# Nanobody variants against RecX

The target is the regulatory protein RecX from Piscirickettsiaceae.

Target sequence: MESEQDKRQELAQQLESRAVYLLSMREHGRKELTNKLIQKIAGVEDYPGLVDFVLDKCVENNWLSDERYIETYVRQAMEKGQGPYKIRQTLRQRTHRDDLIDAYLAMDDSDWADLAKDALLKKYGEPVHSLERKEQARRMRFLQSRGFSQSQIWKAFN

Starting nanobody, numbered sequentially along the chain: DVQLVESGGGLVQAGGSLRLSCAASGFTFSDAYMLWGRQAPGKGREWVSGITPDGGITAYASSVKGRFTISRDNAKNTLYLQMNNLKPEDTALYYCAKREDADGSGNAYWGQGTQVTVSS

Predicted complex (target, then binder):
């Protein structure tokens, strides 16, 4: 018969193996990694704190860092023309560090508007100041779907 | 623009060893998450091993753990797979790949592959 201590140790090894696999593929947020481990490995919910114990080791080894993940994600998302609302929505699913999310998204609306202008250039080509009202509205809805605020969108056209 | 060129495959007897290399160009290799995959005849492509940019984390499929070792030389822009105690089940086309981004898309850029054939 396996003891509870043996079963706990076996689950800890499965959790570590899965975490190492996932972290070898990309940076992760702690919330995201926790959820993936719980979904993949049955029975871990019977051992409170076991996932955190494994992930704390990953943090100690510098394999897991919410700040590194947030910095990388924000930079790449901005390069893809995403606005702050969409970036925040995704990051809240992947990390609990709202303080760091806020810090890495802390740019002026004019800086975000410049990124919005770049997204328009990529989608529609050279900027045109004399757009018909319906076309301008369509492009504003595009920027809204990319996660820019109304203030940032307005500044991108003005 | 991105190029991944695998080499070092061949025919080997069961129990033998091979070392695969992957020469990389067209991107900043030292920033990239790299992996090896393989595809046996009639099967889908499967992940074999992965490695972080600085080499600090390596991970292996259970079927190869303890027999295969992934490594990288960032000064030479080269990824390696040392394969020991080869089995006929290891026969496959082996691919090197780089991960595309951190957004979780899962996309990878794959090389053309190098054939490994393990005879009984």
């Amino acid at each position: 018969m396996e003891s509870e201590q043996d079963k706990r140790q076996e689950l800890a090894q499965q959790l570590e193996s899965r975490a190492v696999y996932l972290l070898s593929m990309r940076e992760h947020g702690r919330k995201e990694l926790t959820n993936k481990l719980i979904q993949k490995i049955a029975g871990v919910e019977d051992y409170p704190g076991l996932v955190d114990f494994v992930l704390d080791k990953c943090v100690e080894n510098n394999w897991l860092s919410d700040e590194r993940y947030i910095e990388t994600y924000v930079r790449q998302a901005m390069e893809k023309g995403q606005g702050p609302y969409k970036i925040r929505q995704t990051l809240r699913q992947r990390t609990h560090r709202d303080d760091l999310i806020d810090a890495y998204l802390a740019m002026d609306d004019s800086d975000w508007a410049d990124l919005a202008k770049d997204a328009l250039l990529k989608k529609y080509g050279e900027p045109v100041h004399s757009l018909e009202r319906k076309e301008q509205a369509r492009r504003m809805r595009f920027l809204q779907s990319r996660g820019f605020s109304q203030s940032q969108i307005w500044k991108a056209f003005n | 623009d991105v190029q991944l060129v695998e080499s070092g495959g061949g025919l080997v007897q069961a129990g033998g060893s091979l070392r695969l290399s992957c020469a990389a160009s067209g991107f900043t290799f030292s920033d990239a998450y790299m992996l090896w995959g393989r595809q046996a005849p009639g099967k889908g492509r499967e992940w074999v091993s992965g490695i972080t940019p600085d080499g600090g984390i390596t991970a292996y499929a259970s079927s190869v753990k303890g027999r295969f070792t992934i490594s990288r030389d960032n000064a030479k822009n080269t990824l390696y797979l040392q394969m020991n105690n080869l089995k006929p089940e290891d026969t496959a086309l082996y691919y090197c790949a780089k991960r595309e981004d951190a957004d979780g898309s899962g996309n990878a850029y794959w090389g053309q592959g190098t054939q490994v054939t393990v005879s009984s």

All structures and binding outcomes here are computed predictions, with no experiments behind them.

## Y33H + R99I

The binder's Y33, in CDR1, lies against target S24, M25 and R26, while R99 in CDR3 also meets M25. Does Y33H + R99I send predicted binding up or down, or leave it flat?

Down, sharply. No reliable pose emerges. Weaker packing around M25 is a plausible cause, though the edits cannot be judged separately here. The starting design remains the parent, on which further edits are made.

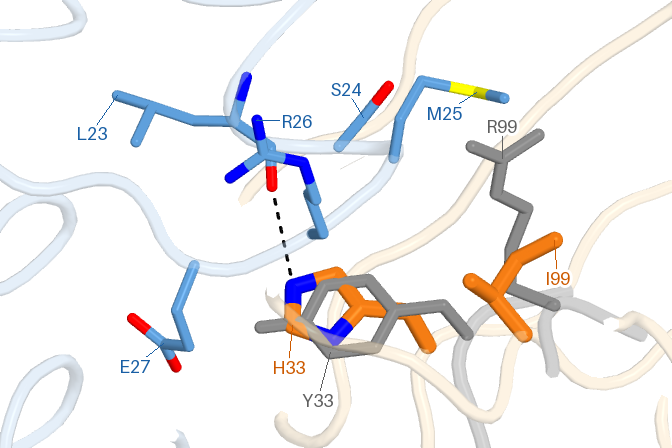
Y33H + R99I beside target L23 to E27, with old side chains gray, new ones orange and target residues blue. Each close-up shows one of several predicted models, with close polar atoms joined by dashes; some don't hold up in repeat predictions, and the text doesn't count them.

## D103L

The binder's D103, in CDR3, forms a salt bridge with target K80. How does D103L change binding?

It severely erodes predicted binding, leaving no dependable model of the complex. This parent may need the negative charge to hold CDR3 against the target.

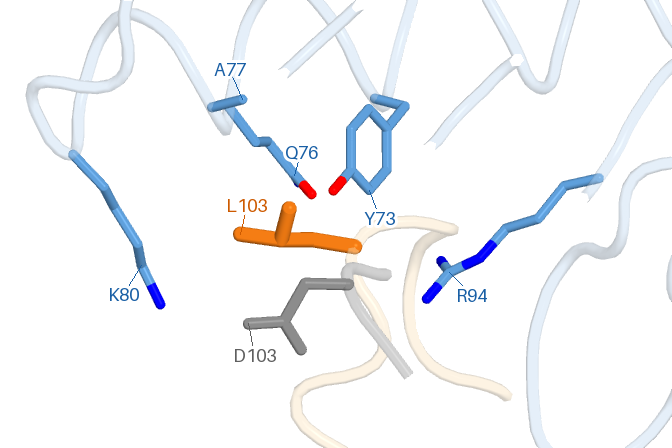
D103L with target Y73, Q76, A77, K80 and R94.

## T58V

The binder's T58, in CDR2, only grazes target V20. Would T58V compromise the binder's hold?

Unlikely; the predicted hold stays about the same. Valine grazes V20 too, so exchanging a hydroxyl for a methyl probably matters little at this fringe. The edit is not kept.

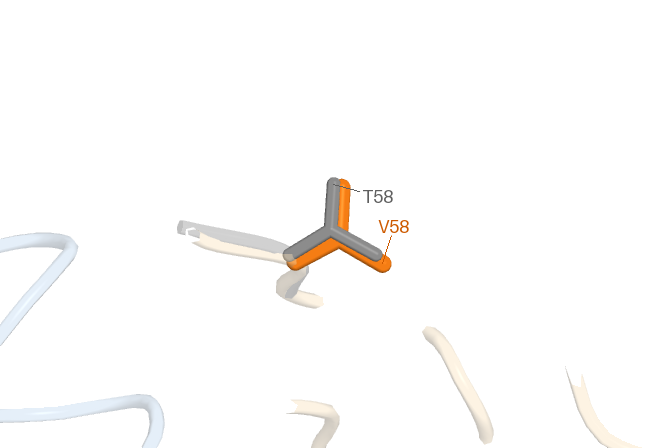
T58V, with no target residue near enough to draw.

## I57F

The binder's I57, in CDR2, nestles against target L23, S24 and W63. How would binding shift with I57F?

It is predicted to change little, although the binder moves. F57 now rests on target R68, and the binder's T52 and A59 leave target S24 and V20. In CDR3, D101 gains contact with target Q76, and the A102 backbone hydrogen-bonds to target R26 and Y69. Gains and losses may cancel, and the parent keeps isoleucine.

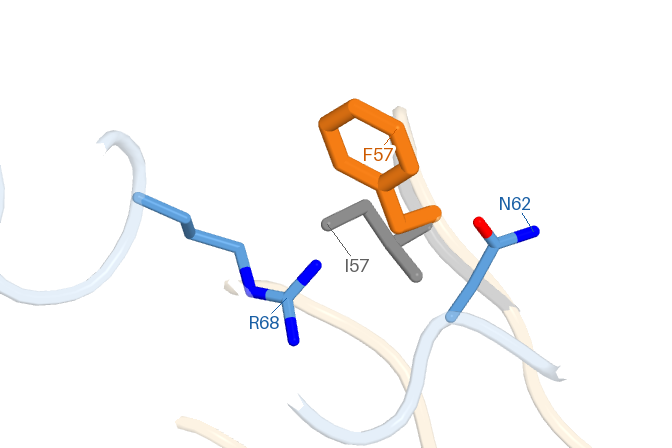
I57F near target N62 and R68, with the old binder laid onto the new pose.

## G56S + A102D

The binder's G56, in CDR2, skims target W63, and A102 in CDR3 lightly touches target R26, T72 and Q76. With G56S + A102D, is binding up, down or flat?

Up, in the prediction, and this design becomes the parent. S56 still skims W63, D102 just reaches R26, and the binder's D103 loses its salt bridge to target K80. These contacts do not explain the gain, and neither edit can be credited alone.

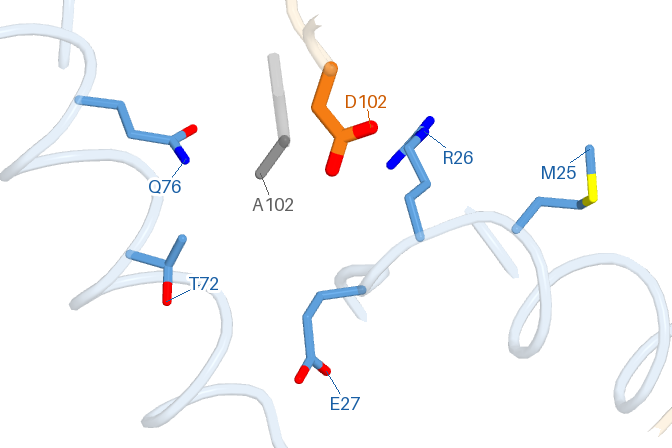
A102D beside target M25, R26, E27, T72 and Q76.

## S56K

The binder's S56 makes only glancing contact with target W63. What does S56K do to binding?

It greatly erodes predicted binding, and the binder has no trustworthy placement. A long, positive side chain may be hard to accommodate where the small glycine and serine both fit.

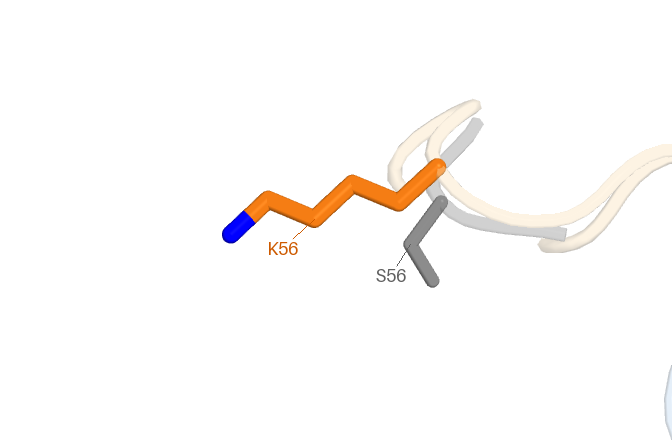
S56K laid onto the parent's pose, with no target residue near enough to draw.

## G50L + D102S

The binder's G50, in CDR2, is just within reach of target S24, as D102 is of target R26. Would G50L + D102S compromise the hold?

Yes, badly, according to the prediction, which yields no reliable pose. Leucine may crowd a space that suits glycine, or losing the acid may reduce attraction to the target. Either or both could be responsible.

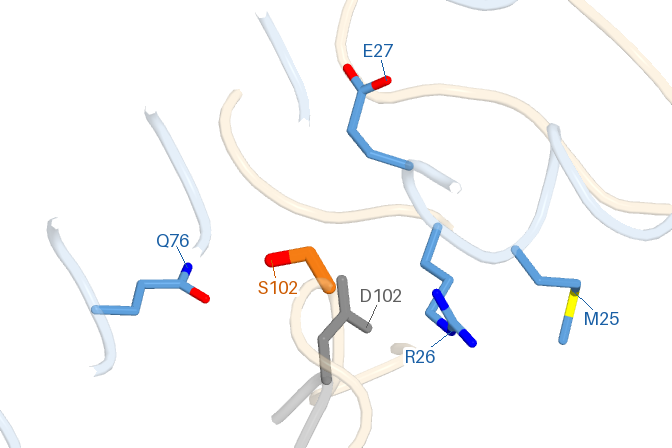
D102S laid onto the parent's pose, near target M25, R26, E27 and Q76.

## Y33R

In this parent, the binder's Y33 covers target S24, M25 and R26 and hydrogen-bonds to the backbone of target E27. How would binding shift with Y33R?

It is expected to weaken greatly. No convincing complex forms in the model. Arginine probably cannot reproduce the ring's broad packing, and it brings positive charge close to R26.

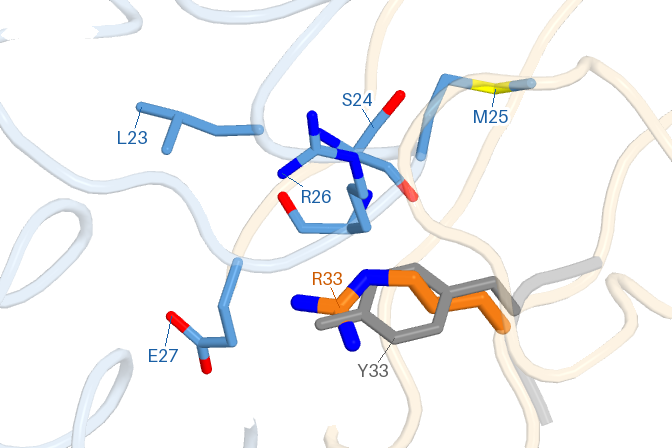
Y33R beside target L23, S24, M25, R26 and E27.

## I57M

The binder's I57 sits on the largely hydrophobic patch of target L23, S24 and W63. Up, down or flat: where does I57M take binding?

Down, as modelled. Methionine keeps those partners and adds target V20, but the binder's T52 loses its packing against S24. Branched, less flexible isoleucine may seat CDR2 better in this pose, so a longer reach need not help.

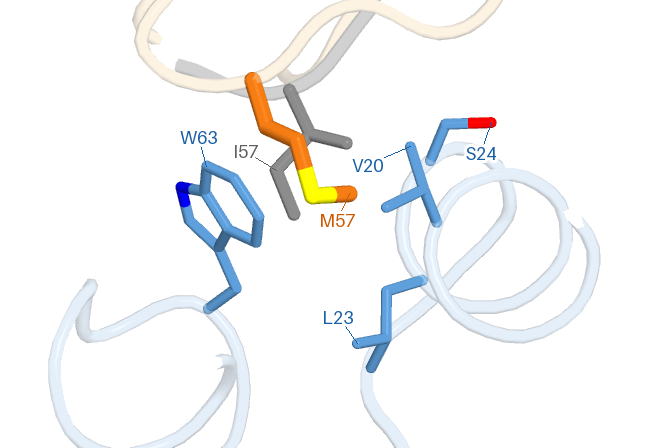
I57M against target V20, L23, S24 and W63.

## S105D

The binder's S105, in CDR3, has no consistent contact with the target. How does S105D change binding?

It boosts predicted binding and is carried into the new parent. D105 forms salt bridges with target R26 and K36, and the binder's D103 gains one with target R94. An acid placed between basic side chains probably anchors the loop and helps position its neighbours.

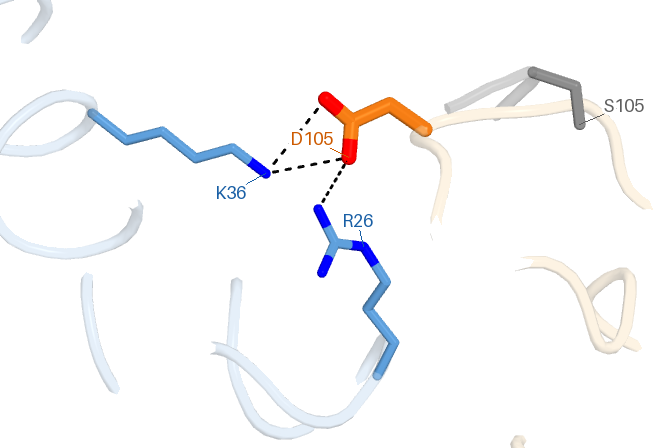
S105D with target R26 and K36, the old binder laid onto the new pose.

## D103S

The binder's D103 now lies against target R94 in a salt bridge, while its backbone hydrogen-bonds to target R26. Is D103S likely to loosen the hold?

Yes, the predicted hold loosens. S103 meets target Y69 and Y73, hydrogen-bonds to target Q76, and bonds through its backbone to Y69 and R94. The backbones of binder D102 and target E27 also pair. However, serine cannot form a salt bridge, and binder D105 loses its own with target K36. So small a side chain probably cannot repay those losses.

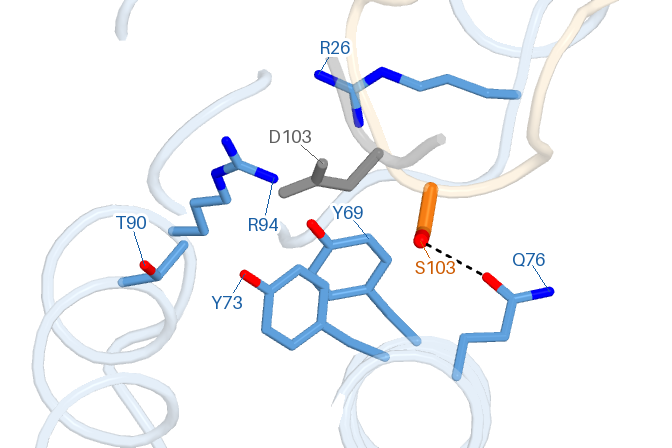
D103S among target R26, Y69, Y73, Q76, T90 and R94.

## Y33H

The binder's Y33 still spans target S24 to R26 and bonds to the target's E27 backbone. How would binding respond to Y33H alone?

It would weaken greatly, by prediction. Histidine retains M25 and R26 but loses S24 and the E27 bond, and the backbone of binder D103 releases R26. The smaller ring seems unable to match tyrosine's reach.

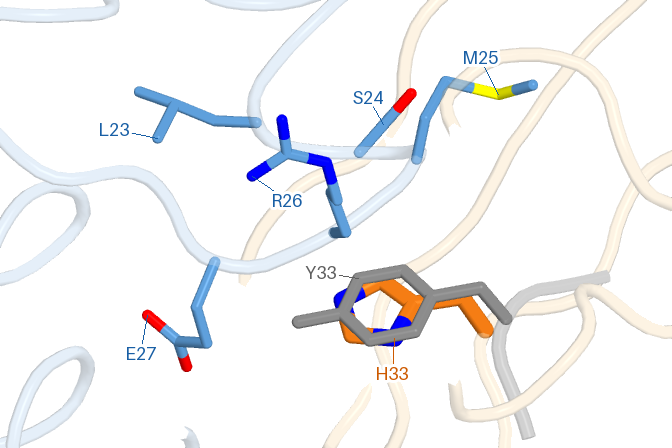
Y33H beside target L23, S24, M25, R26 and E27.

## D102E

The binder's D102 only brushes target R26 and K80. Is binding up, down or flat with D102E?

Roughly flat in the prediction, so the parent keeps aspartate. Glutamate brushes target R26 and Q76. With the charge preserved and contact so light, the extra length probably matters little.

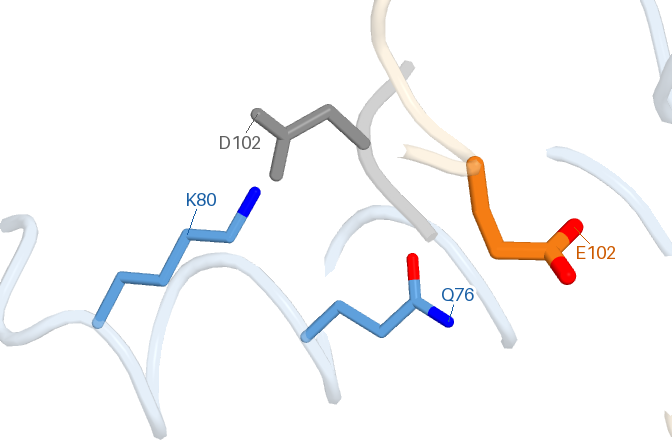
D102E near target Q76 and K80.

## R99A

The binder's R99 leans on target M25. What effect does R99A have on binding?

It erodes predicted binding severely, leaving no credible pose. Arginine's long hydrocarbon stem probably helps enclose the methionine, which alanine is too short to do.

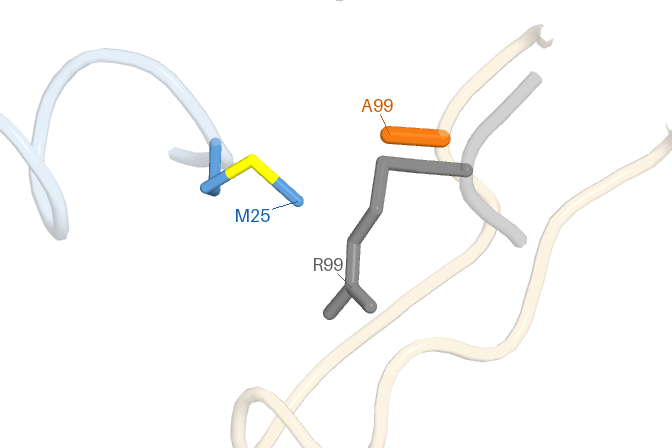
R99A next to target M25.

## D103L with G56S + A102D + S105D

In the current parent, the binder's D103 pairs with target R94 and bonds through its backbone to target R26. Would D103L compromise the hold here?

Unlikely; the hold is predicted to tighten, and this design becomes the parent. Leucine settles against target Y73, Q76, A77 and K80, with a backbone hydrogen bond to R94. The binder's E100 and D101 gain salt bridges to K80, and its D102 meets target T72.

The same edit is very damaging in the starting design. The acids since added at binder positions 102 and 105 may now secure the loop, freeing position 103 to bury more hydrophobic surface than serine can.

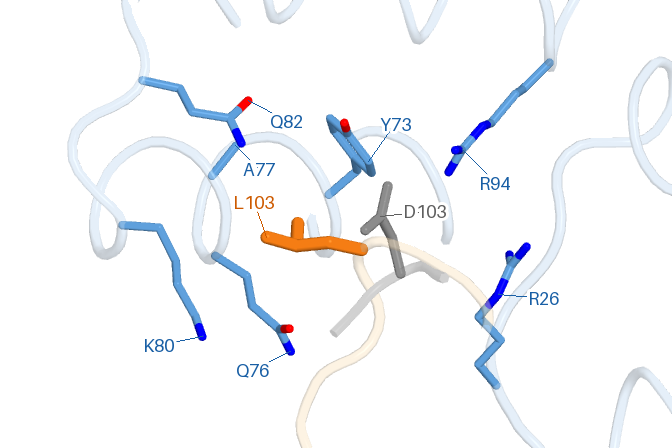
D103L among target R26, Y73, Q76, A77, K80, Q82 and R94.

## Y33R + G50L

The binder's Y33 retains its contacts along target S24 to E27, and its G50 scarcely meets S24. How would binding shift with Y33R + G50L?

It is predicted to weaken drastically, with no dependable pose. Y33R alone is damaging in an earlier parent and may suffice here, so the effect of G50L remains unknown.

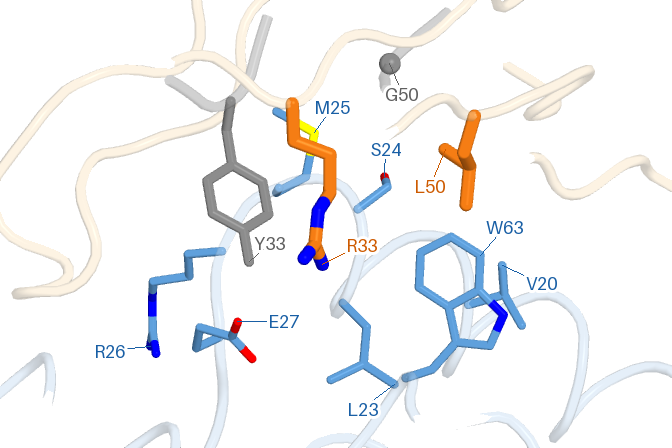
Y33R + G50L with target V20, L23 to E27, and W63.

## Y33M + D105E

The binder's Y33 lies along target S24 to E27, while its D105 forms salt bridges to target R26 and K36. Does Y33M + D105E move binding up or down, or leave it flat?

Far down, as computed, and the binder changes position. M33 contacts target L23 and S24, and E105 pairs with target R94 instead. Binder R99 gains R26, but binder T52 loses S24 and binder I57 loses L23 and S24. Removing the ring and lengthening the acid could each disturb the fit; their shares cannot be separated.

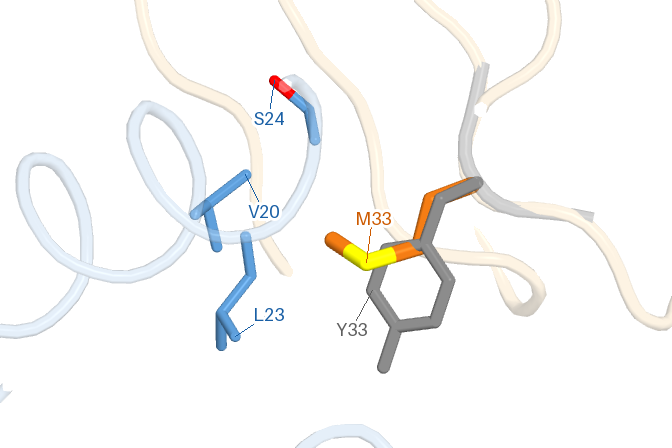
Y33M near target V20, L23 and S24, with the old binder laid onto the new pose.

## G56S + A102D + D103L + S105D

The best design overall carries these four edits. It ranks far above the start in predicted binding, and its interface is modelled with confidence.

Its sequence: DVQLVESGGGLVQAGGSLRLSCAASGFTFSDAYMLWGRQAPGKGREWVSGITPDGSITAYASSVKGRFTISRDNAKNTLYLQMNNLKPEDTALYYCAKREDDLGDGNAYWGQGTQVTVSS

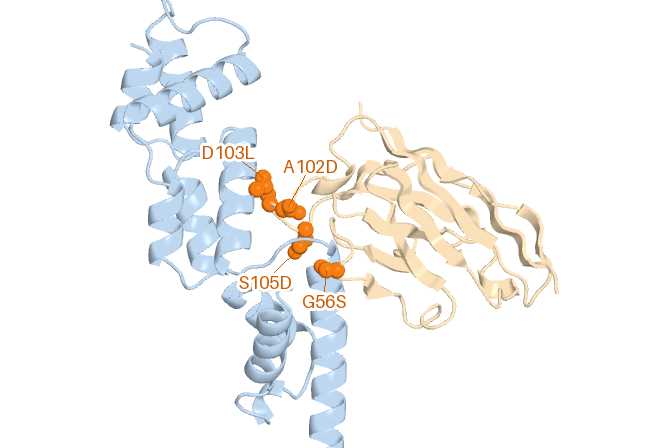
The whole complex, with RecX pale blue, the binder pale orange and the side chains that differ from the start as orange spheres.

## What RecX wants from a binder

The predictions favor close packing around target S24 to R26. Tyrosine at binder position 33 supplies a broad ring and a bond to the target's E27 backbone, while the binder's long R99 and its L35 flank target M25. Isoleucine suits binder position 57, against target V20, L23, S24 and W63. The binder's W47, T52 and A59 add packing on target Y21, S24 and V20, respectively.

In CDR3, they favor acids facing basic target residues: binder D105 toward R26 and K36, and binder E100 and D101 toward K80. Leucine at binder position 103 suits the target's helical surface from Y73 to K80, but helps only in the parent that already carries the other retained edits.

The predictions argue against replacing the binder's Y33, truncating its R99, or giving it lysine at 56, methionine at 57 or serine at 103. Conservative edits at the lightly touching binder positions 58 and 102 make little predicted difference.